An aspartate on a loop, set apart from a pair of helical glutamates and a hydrophobic stretch of strand, marked the binding site on the target, the bacterial medium/long-chain acyl-CoA thioesterase YigI. The binder was a 113-residue nanobody. All structures and outcomes here were predicted by computation, and none was measured.

Target sequence: MNPPQTLPPYAHLLGCTIERTPDGVPELILPFADDVIGRPGFLHGGAIAGLLEVAAIAMLAHGLEEEGGGRIKPVTVTVDFMRGGRDHTTRAAARIVRLGRRIANVEAIAWQDDRDRPIAAARMTYRISRPEPVLSE

Starting binder: EVQLVESGGGVVQPGGSLRLSCVASRIISGISSVAWYRQTPGNQRDWLATITRRGKTKYADSVKGRFTVSRDNAKNTVYLQMNSLRPEDTALYYCRDVYHGYWGQGTLVTVSS

Predicted starting complex, target first:
Amino acid sequence: MNPPQTLPPYAHLLGCTIERTPDGVPELILPFADDVIGRPGFLHGGAIAGLLEVAAIAMLAHGLEEEGGGRIKPVTVTVDFMRGGRDHTTRAAARIVRLGRRIANVEAIAWQDDRDRPIAAARMTYRISRPEPVLSE
Amino acid sequence: EVQLVESGGGVVQPGGSLRLSCVASRIISGISSVAWYRQTPGNQRDWLATITRRGKTKYADSVKGRFTVSRDNAKNTVYLQMNSLRPEDTALYYCRDVYHGYWGQGTLVTVSS
Repeated sequence: MNPPQTLPPYAHLLGCTIERTPDGVPELILPFADDVIGRPGFLHGGAIAGLLEVAAIAMLAHGLEEEGGGRIKPVTVTVDFMRGGRDHTTRAAARIVRLGRRIANVEAIAWQDDRDRPIAAARMTYRISRPEPVLSE
Repeated sequence: EVQLVESGGGVVQPGGSLRLSCVASRIISGISSVAWYRQTPGNQRDWLATITRRGKTKYADSVKGRFTVSRDNAKNTVYLQMNSLRPEDTALYYCRDVYHGYWGQGTLVTVSS
């Protein structure tokens, strides 16, 4: 089975990297670059949305690792763009609102200079496929 | 609104013990994985220990063998048992609900004679 520690190819296409706390909580970093520009001086909304999705999946994967792992399939993603992303490094992080057996709800924010003033936020619903349990009675 | 509250801090002599509590007032799906941190003035918060929803534990090398984290899910409470306390354990202790990102306000532990 593939280890879940690496970023997906999509995250590499975006050019983002990951930092983790000592206990494994992820934060995503997206440097400003020409490949992620929308209008001059501003990040493309799609790049911001992609960053939010990578952050959400990374956090959900972290939570799932504590419970035996699982595959994550998106069901719904809603993004609120609050302000334009400027020529600065962008960070994103997520929180697990609920981690059920088959459904998870995750929220993510993206920010540049001030985490308390995010440039965008997202809400996600994911379906989870968990490994089959070992039968015992 | 969820609120985390640490308690159990105080003054203790070297070699003593304290038990800290982290209680959540309202959490939609119950208290999640909880991490304990501590902070001294002018420094970043240091991670100490984590307990998962299923009760698996991890510890920083600096506290392994002296600190034990445990949980009582019925009370939405996580505990940090601190034994063999040393003056360098003096700090403000915080709990964090890992999934939801909530921090408590902290409880002060002072280890001195």

Numbering ran sequentially along each chain, without an antibody scheme. Each step mutated the running best, initially the starting binder, and only improvements were carried forward.

## Step 1: Ser29 and Ala35

The mutations p.Ser29Asn/p.Ala35Phe changed CDR1, where Ser29 grazed target Val97 and Arg98, and Ala35 grazed target Asp23. Relative to the running best, the pair was predicted to bind far worse. No reliable pose emerged. A phenyl ring may have crowded the aspartate's loop, although neither mutation was tested alone.

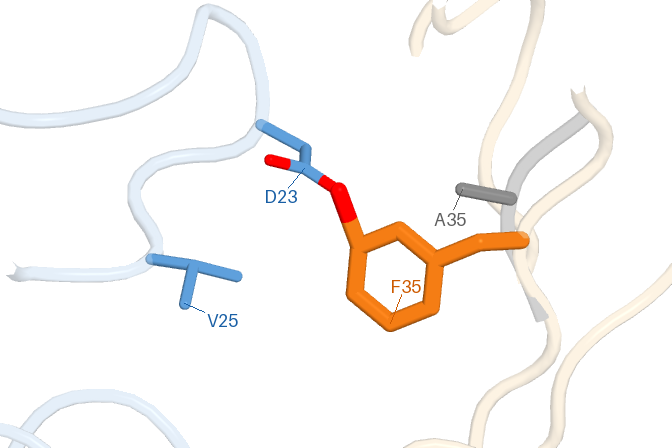
Close-up of p.Ala35Phe near target Asp23 and Val25, with the old side chain gray, the new one orange and target residues blue. Only one of the repeated predictions is pictured each time, with dashes for its possible hydrogen bonds; the text follows the consensus of the predictions, so the two can differ.

## Step 2: Thr52 and Arg54

Before p.Thr52Arg/p.Arg54Ser in CDR2, Thr52 rested against target Glu66, while Arg54 lay against target Glu67 and hydrogen-bonded to its backbone. Predicted affinity was flagged as sharply down. Arg52 still met Glu66, but Ser54 only brushed it, and binder Ser33 and Tyr99 lost their hydrogen bonds to that glutamate. The relocated arginine apparently could not replace the hold on Glu67.

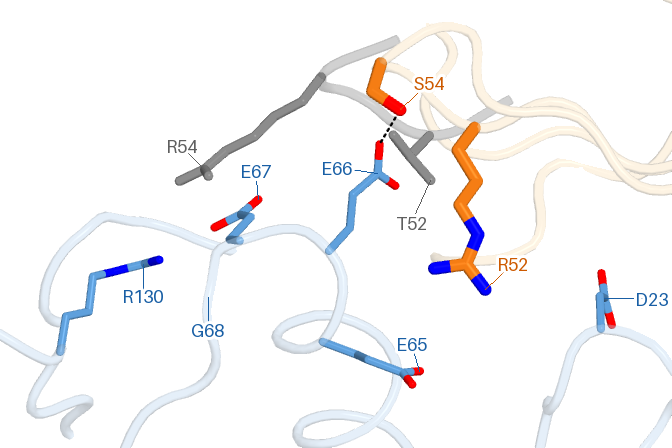
Close-up of p.Thr52Arg/p.Arg54Ser with target Glu66, Glu67 and Arg130.

## Step 3: Tyr99

The mutation p.Tyr99Asn replaced a CDR3 tyrosine that sat against target Gly63, Ile96 and Leu99. It also hydrogen-bonded to target Glu66 and the Gly63 backbone, and paired its own backbone with that of Ile96. Calculations indicated that the change strongly disfavored complex formation. The binder could not be placed with confidence, probably because a small polar amide could not cover the hydrophobic surface under the ring.

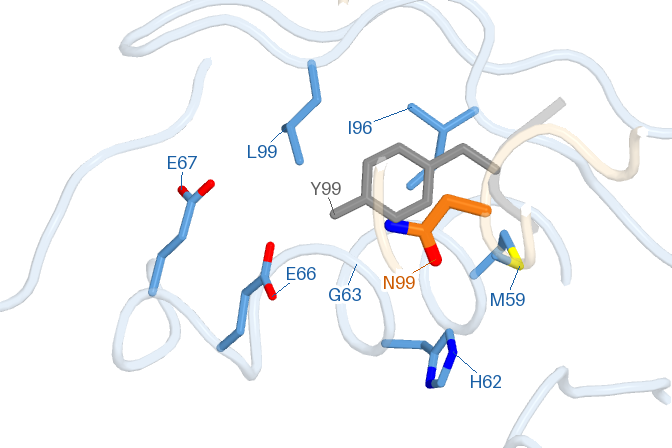
Close-up of p.Tyr99Asn with target Gly63, Glu66, Ile96 and Leu99.

## Step 4: Lys58 and His100

In p.Lys58His/p.His100Ser, the outgoing CDR2 lysine had no lasting target contact, whereas the CDR3 histidine leaned on target Val97 and hydrogen-bonded to its backbone. Once both were introduced, binding was expected to weaken greatly. No dependable complex was modelled. Losing the histidine's hold on the strand seemed the likelier cause, though the effects were not separated.

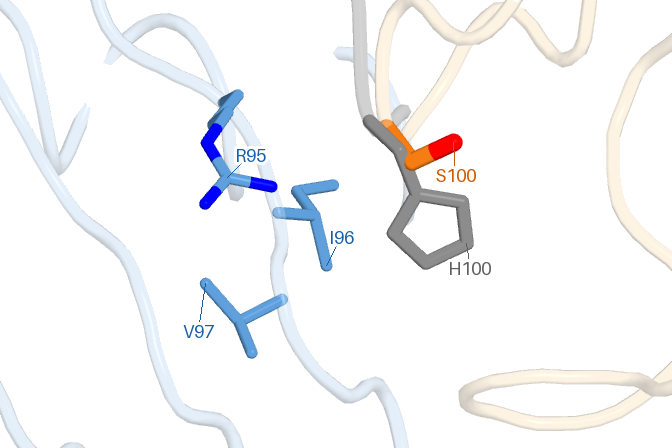
Close-up of p.His100Ser with target Arg95, Ile96 and Val97.

## Step 5: Ser33 and Tyr99

The pair p.Ser33Arg/p.Tyr99Phe changed residues in CDR1 and CDR3 that both hydrogen-bonded to target Glu66. Its computed affinity trailed that of the running best.

Arg33 formed a salt bridge with Glu66 and hydrogen bonds with target His62. Phe99 kept the ring packing and backbone pairing without the hydroxyl's bonds, while binder Arg54 lost its bond to the target Glu67 backbone. The long arginine may have disturbed CDR2, but this step could not apportion the loss.

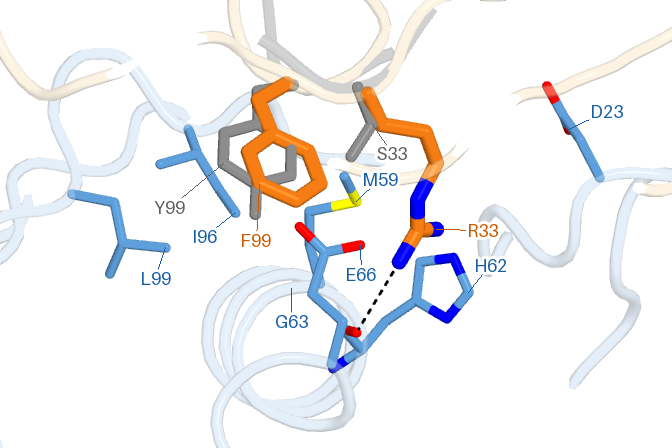
Close-up of p.Ser33Arg/p.Tyr99Phe with target His62, Gly63, Glu66 and Ile96.

## Step 6: Lys56

The mutation p.Lys56Ser shortened a CDR2 residue that made no persistent contact with the target. With it, the binder was predicted to bind more avidly, and it became the running best. Ser56 also stayed clear of the target, and packing against target Asp23 passed from binder Trp47 to Ala35. These contacts did not explain the gain.

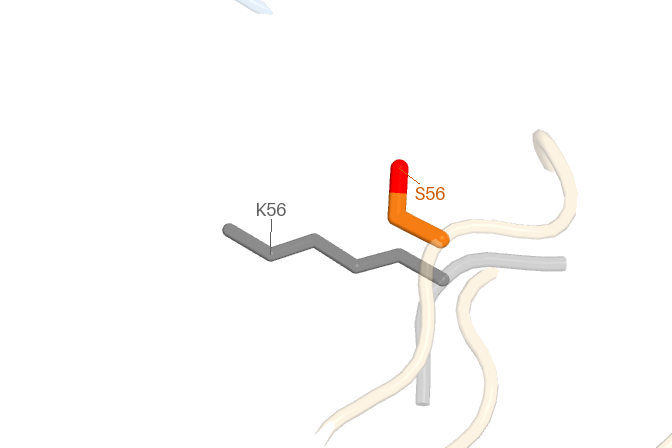
Close-up of p.Lys56Ser, with no target residue near enough to draw.

## Step 7: Tyr99

Next came p.Tyr99Phe alone. In the Ser56 background, the tyrosine still met target Gly63, Ile96 and Leu99, but no longer bonded to target Glu66. Relative to the running best, the variant was modelled as binding better, and Phe99 was carried forward.

The ring packing and backbone pairing with Ile96 survived, the hydrogen bond to Gly63 disappeared, and binder Trp47 replaced Ala35 against target Asp23. Perhaps the hydroxyl had cost more to strip of water than its bond repaid. The result also pointed to Arg33 as the liability in step 5, although the backgrounds differed.

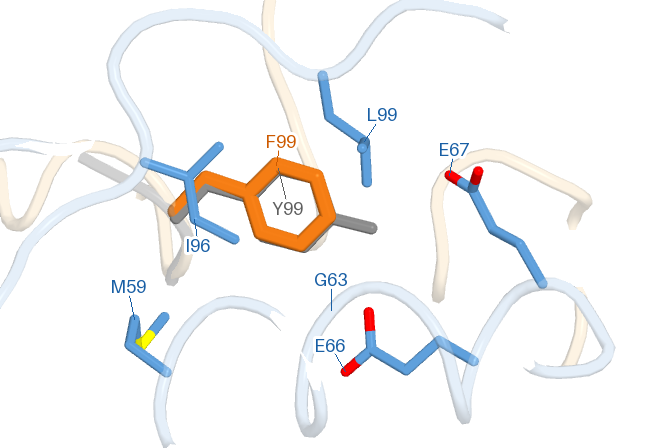
Close-up of p.Tyr99Phe with target Gly63, Ile96 and Leu99.

## Step 8: Ala35 and Arg53

The mutations p.Ala35Tyr/p.Arg53Ser replaced the alanine skimming target Asp23 and a CDR2 arginine salt-bridged to target Glu67. That arginine also lay against target Leu99 and bonded to its backbone, close to the like charge of target Arg130. The flag on predicted affinity read far down, and no trustworthy pose was found. Crowding at position 35, loss of the salt bridge, or both could have been responsible.

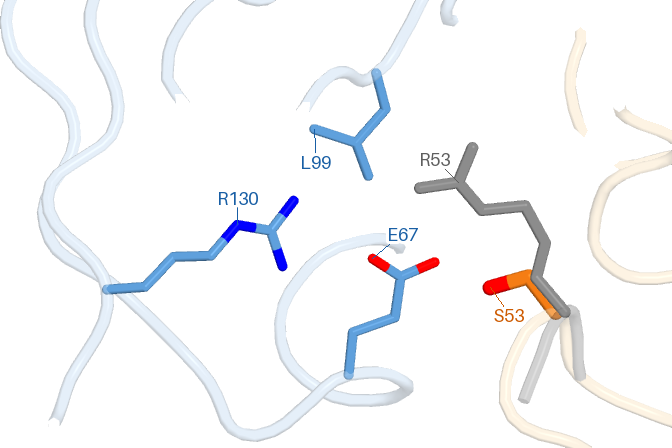
Close-up of p.Arg53Ser, laid onto the earlier design's pose, with target Glu67, Leu99 and Arg130.

## Step 9: Thr50 and Phe99

Before p.Thr50Ala/p.Phe99Asn, the CDR2 threonine lightly touched target Asp23, and the phenylalanine covered target Gly63, Ile96 and Leu99. Calculations indicated that the pair heavily disfavored the complex. The binding geometry was left uncertain. The resemblance to step 3 suggested that losing the ring was enough, leaving the effect of Ala50 unknown.

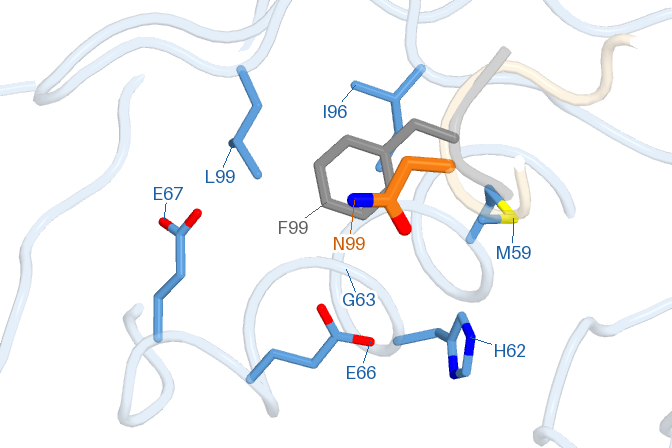
Close-up of p.Phe99Asn with target Gly63, Ile96 and Leu99.

## Step 10: Phe99

The mutation p.Phe99Leu put a branched aliphatic side chain in place of the ring spanning target Gly63, Ile96 and Leu99. With leucine introduced, binding was predicted to weaken.

The new side chain kept Gly63 and Ile96 and reached target Met59, but no longer covered target Leu99, whose backbone also lost its bond from binder Arg53. Hydrophobicity seemed sufficient to preserve a pose, while a broad, flat ring probably bridged helix and strand better.

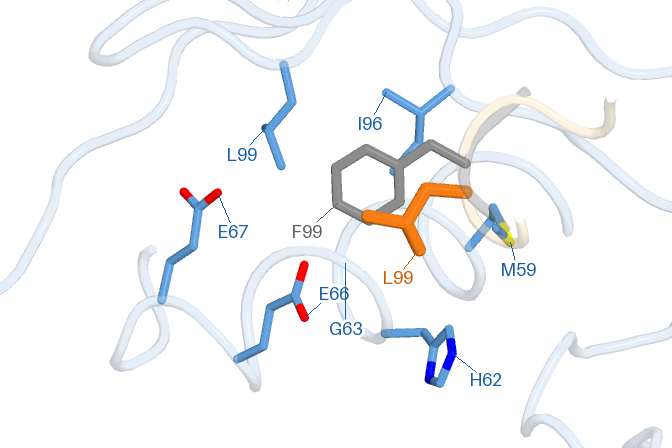
Close-up of p.Phe99Leu with target Met59, Gly63, Ile96 and Leu99.

## Step 11: His100

The mutation p.His100Arg replaced the histidine that rested on target Val97 and bonded to its backbone. The modelled affinity fell far short of the running best's. Arg100 kept the hydrogen bond but lost the packing, and binder Arg53 stopped packing against target Leu99. A compact ring probably suited this strand better than a flexible cation near target Arg95 and Arg98.

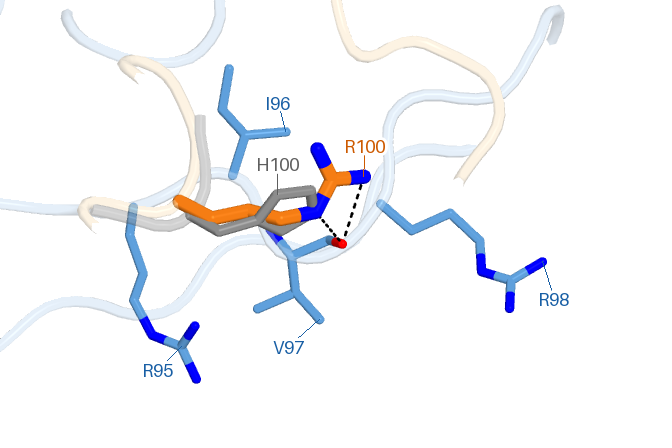
Close-up of p.His100Arg with target Arg95, Val97 and Arg98.

## Step 12: Ala35 and His100

The pair p.Ala35Arg/p.His100Leu changed the alanine beside target Asp23 and the histidine on target Val97. With these, the binder was expected to bind much less avidly. No convincing pose remained, despite the positive charge offered to Asp23. Arginine may have been too large there, and leucine's side chain could not hydrogen-bond, but neither explanation was isolated.

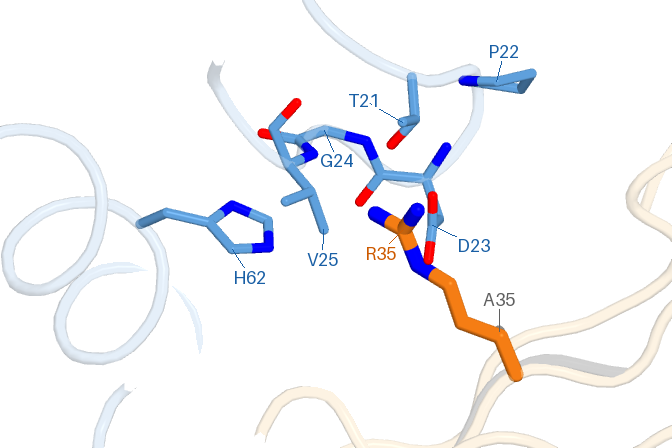
Close-up of p.Ala35Arg, laid onto the earlier design's pose, with target Pro22, Asp23 and Val25.

## Step 13: Ser29 and Tyr102

Ahead of p.Ser29Gln/p.Tyr102Phe, the serine had come to hydrogen-bond with the target Val97 backbone, and the CDR3 tyrosine bonded to target Arg95. Relative to the running best, predicted binding was about the same, and the pair was not kept. Gln29 lay along target Arg98 and bonded to the target Leu99 backbone, while Phe102 only grazed Arg95. The changes may have cancelled, or both may have mattered little.

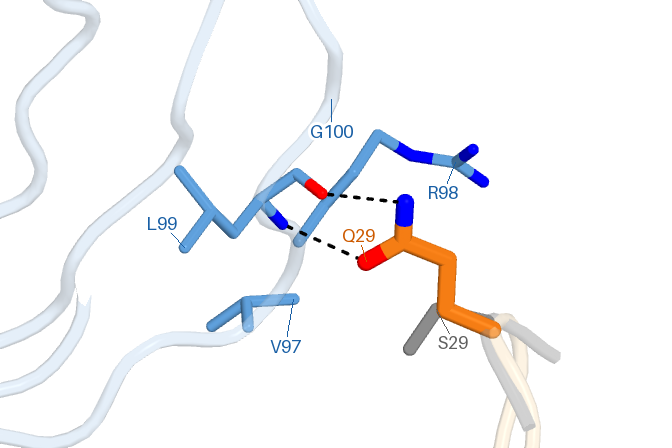
Close-up of p.Ser29Gln with target Val97, Arg98 and Leu99.

## Step 14: Arg54 and His100

The mutations p.Arg54Tyr/p.His100Ser replaced residues bonded to the backbones of target Glu67 and Val97, respectively. Computed affinity was flagged as steeply down. Tyr54 stayed against Glu67 without the hydrogen bond, and Ser100 had no stable contact. Both losses plausibly contributed.

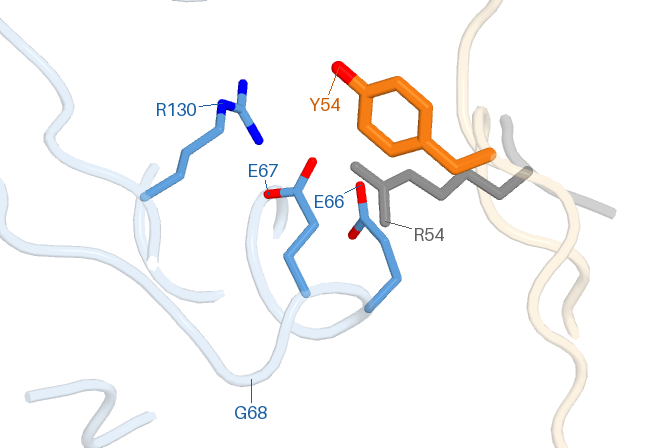
Close-up of p.Arg54Tyr with target Glu66, Glu67 and Arg130.

## Step 15: Arg54

The single mutation p.Arg54Phe removed the arginine that bonded to the target Glu67 backbone near target Arg130. Calculations indicated that it strongly disfavored binding. Phe54 still lay against Glu67, but without the bond. Any relief of repulsion from Arg130 was apparently outweighed by losing a charged donor beside the acidic end of the helix.

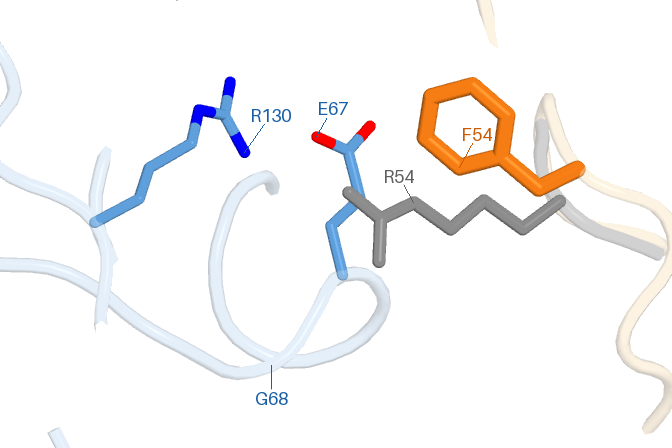
Close-up of p.Arg54Phe with target Glu67, Gly68 and Arg130.

## Step 16: Arg54 and Arg96

The pair p.Arg54Lys/p.Arg96Tyr changed the arginine on target Glu67 and a CDR3 arginine with no regular target contact. Introducing both was predicted to weaken binding greatly. Lys54 kept the charge and packing but not the backbone bond, and Tyr96 just reached target Asp23. This suggested that position 54 needed the guanidinium group itself, although Tyr96 may have carried its own cost.

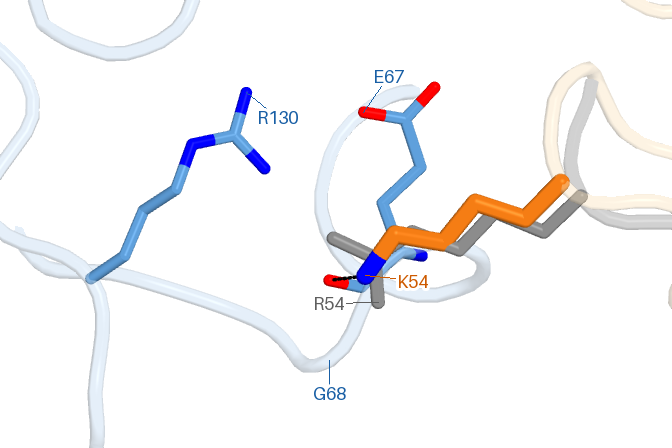
Close-up of p.Arg54Lys with target Glu67, Gly68 and Arg130.

## Step 17: Ser29 and Val98

The mutations p.Ser29Gly/p.Val98Asn replaced the serine bonded to the target Val97 backbone and a CDR3 valine in faint contact with target Asp23, Val25, Met59 and His62. The predicted affinity exceeded that of the running best, and both were kept.

Gly29 made no lasting contact, whereas Asn98 hydrogen-bonded to Asp23 and settled against Val25. Binder Thr50 gained packing against Asp23 as framework Tyr37 lost its bond there, and binder His100 added a bond to the target Ile96 backbone. An amide probably suited the aspartate better than valine had, but glycine's flexibility may also have helped.

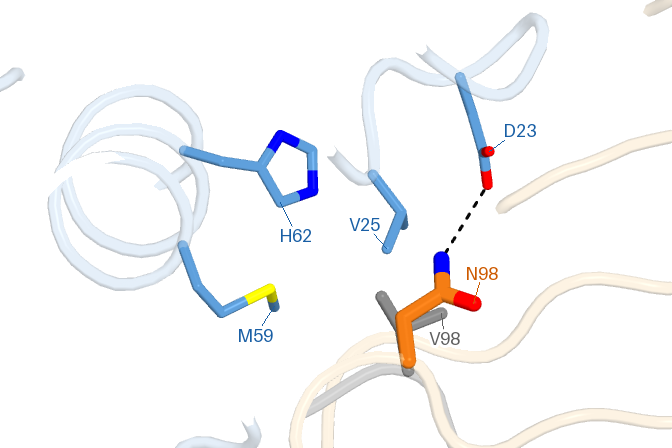
Close-up of p.Val98Asn with target Asp23, Val25, Met59 and His62.

## The resulting design

The overall best carried p.Ser29Gly/p.Lys56Ser/p.Val98Asn/p.Tyr99Phe and was predicted to bind far better than the starting binder, with a confidently modelled interface.

Final binder: EVQLVESGGGVVQPGGSLRLSCVASRIIGGISSVAWYRQTPGNQRDWLATITRRGSTKYADSVKGRFTVSRDNAKNTVYLQMNSLRPEDTALYYCRDNFHGYWGQGTLVTVSS

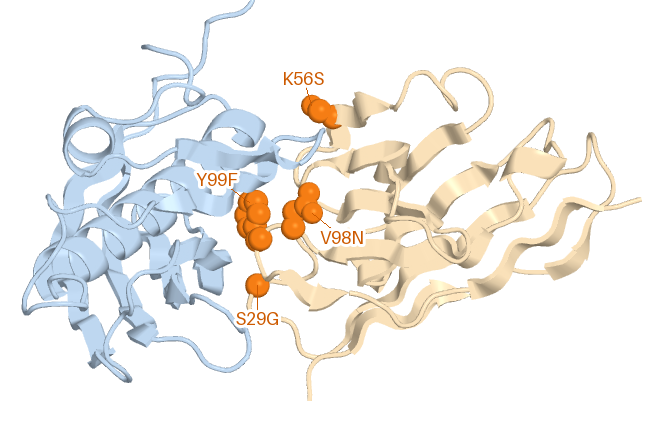
The whole final complex, with the target pale blue, the binder pale orange and side chains that differ from the start as orange spheres.

The predictions favored an interface carried by CDR3 and CDR2. Binder position 99 did best with a plain aromatic ring across target Gly63, Ile96 and Leu99, and position 100 with a histidine that both covered target Val97 and bonded to the strand's backbone. Arginine was favored at position 54, against target Glu67, and less certainly at 53, which was changed only in a pair.

Small polar side chains completed the modelled interface, with binder Asn98 and Thr50 at target Asp23, and binder Ser33 and Thr52 at target Glu66. Framework Trp47 covered the aspartate's loop, and binder Tyr102 bonded to target Arg95. Position 29 appeared tolerant, and serine was preferred to lysine at 56 for no visible reason.

The predictions argued against removing the ring at 99, replacing binder His100 or either interface arginine, and, on evidence from paired mutations only, placing bulky side chains at 33 or 35, even when their charge complemented the target's.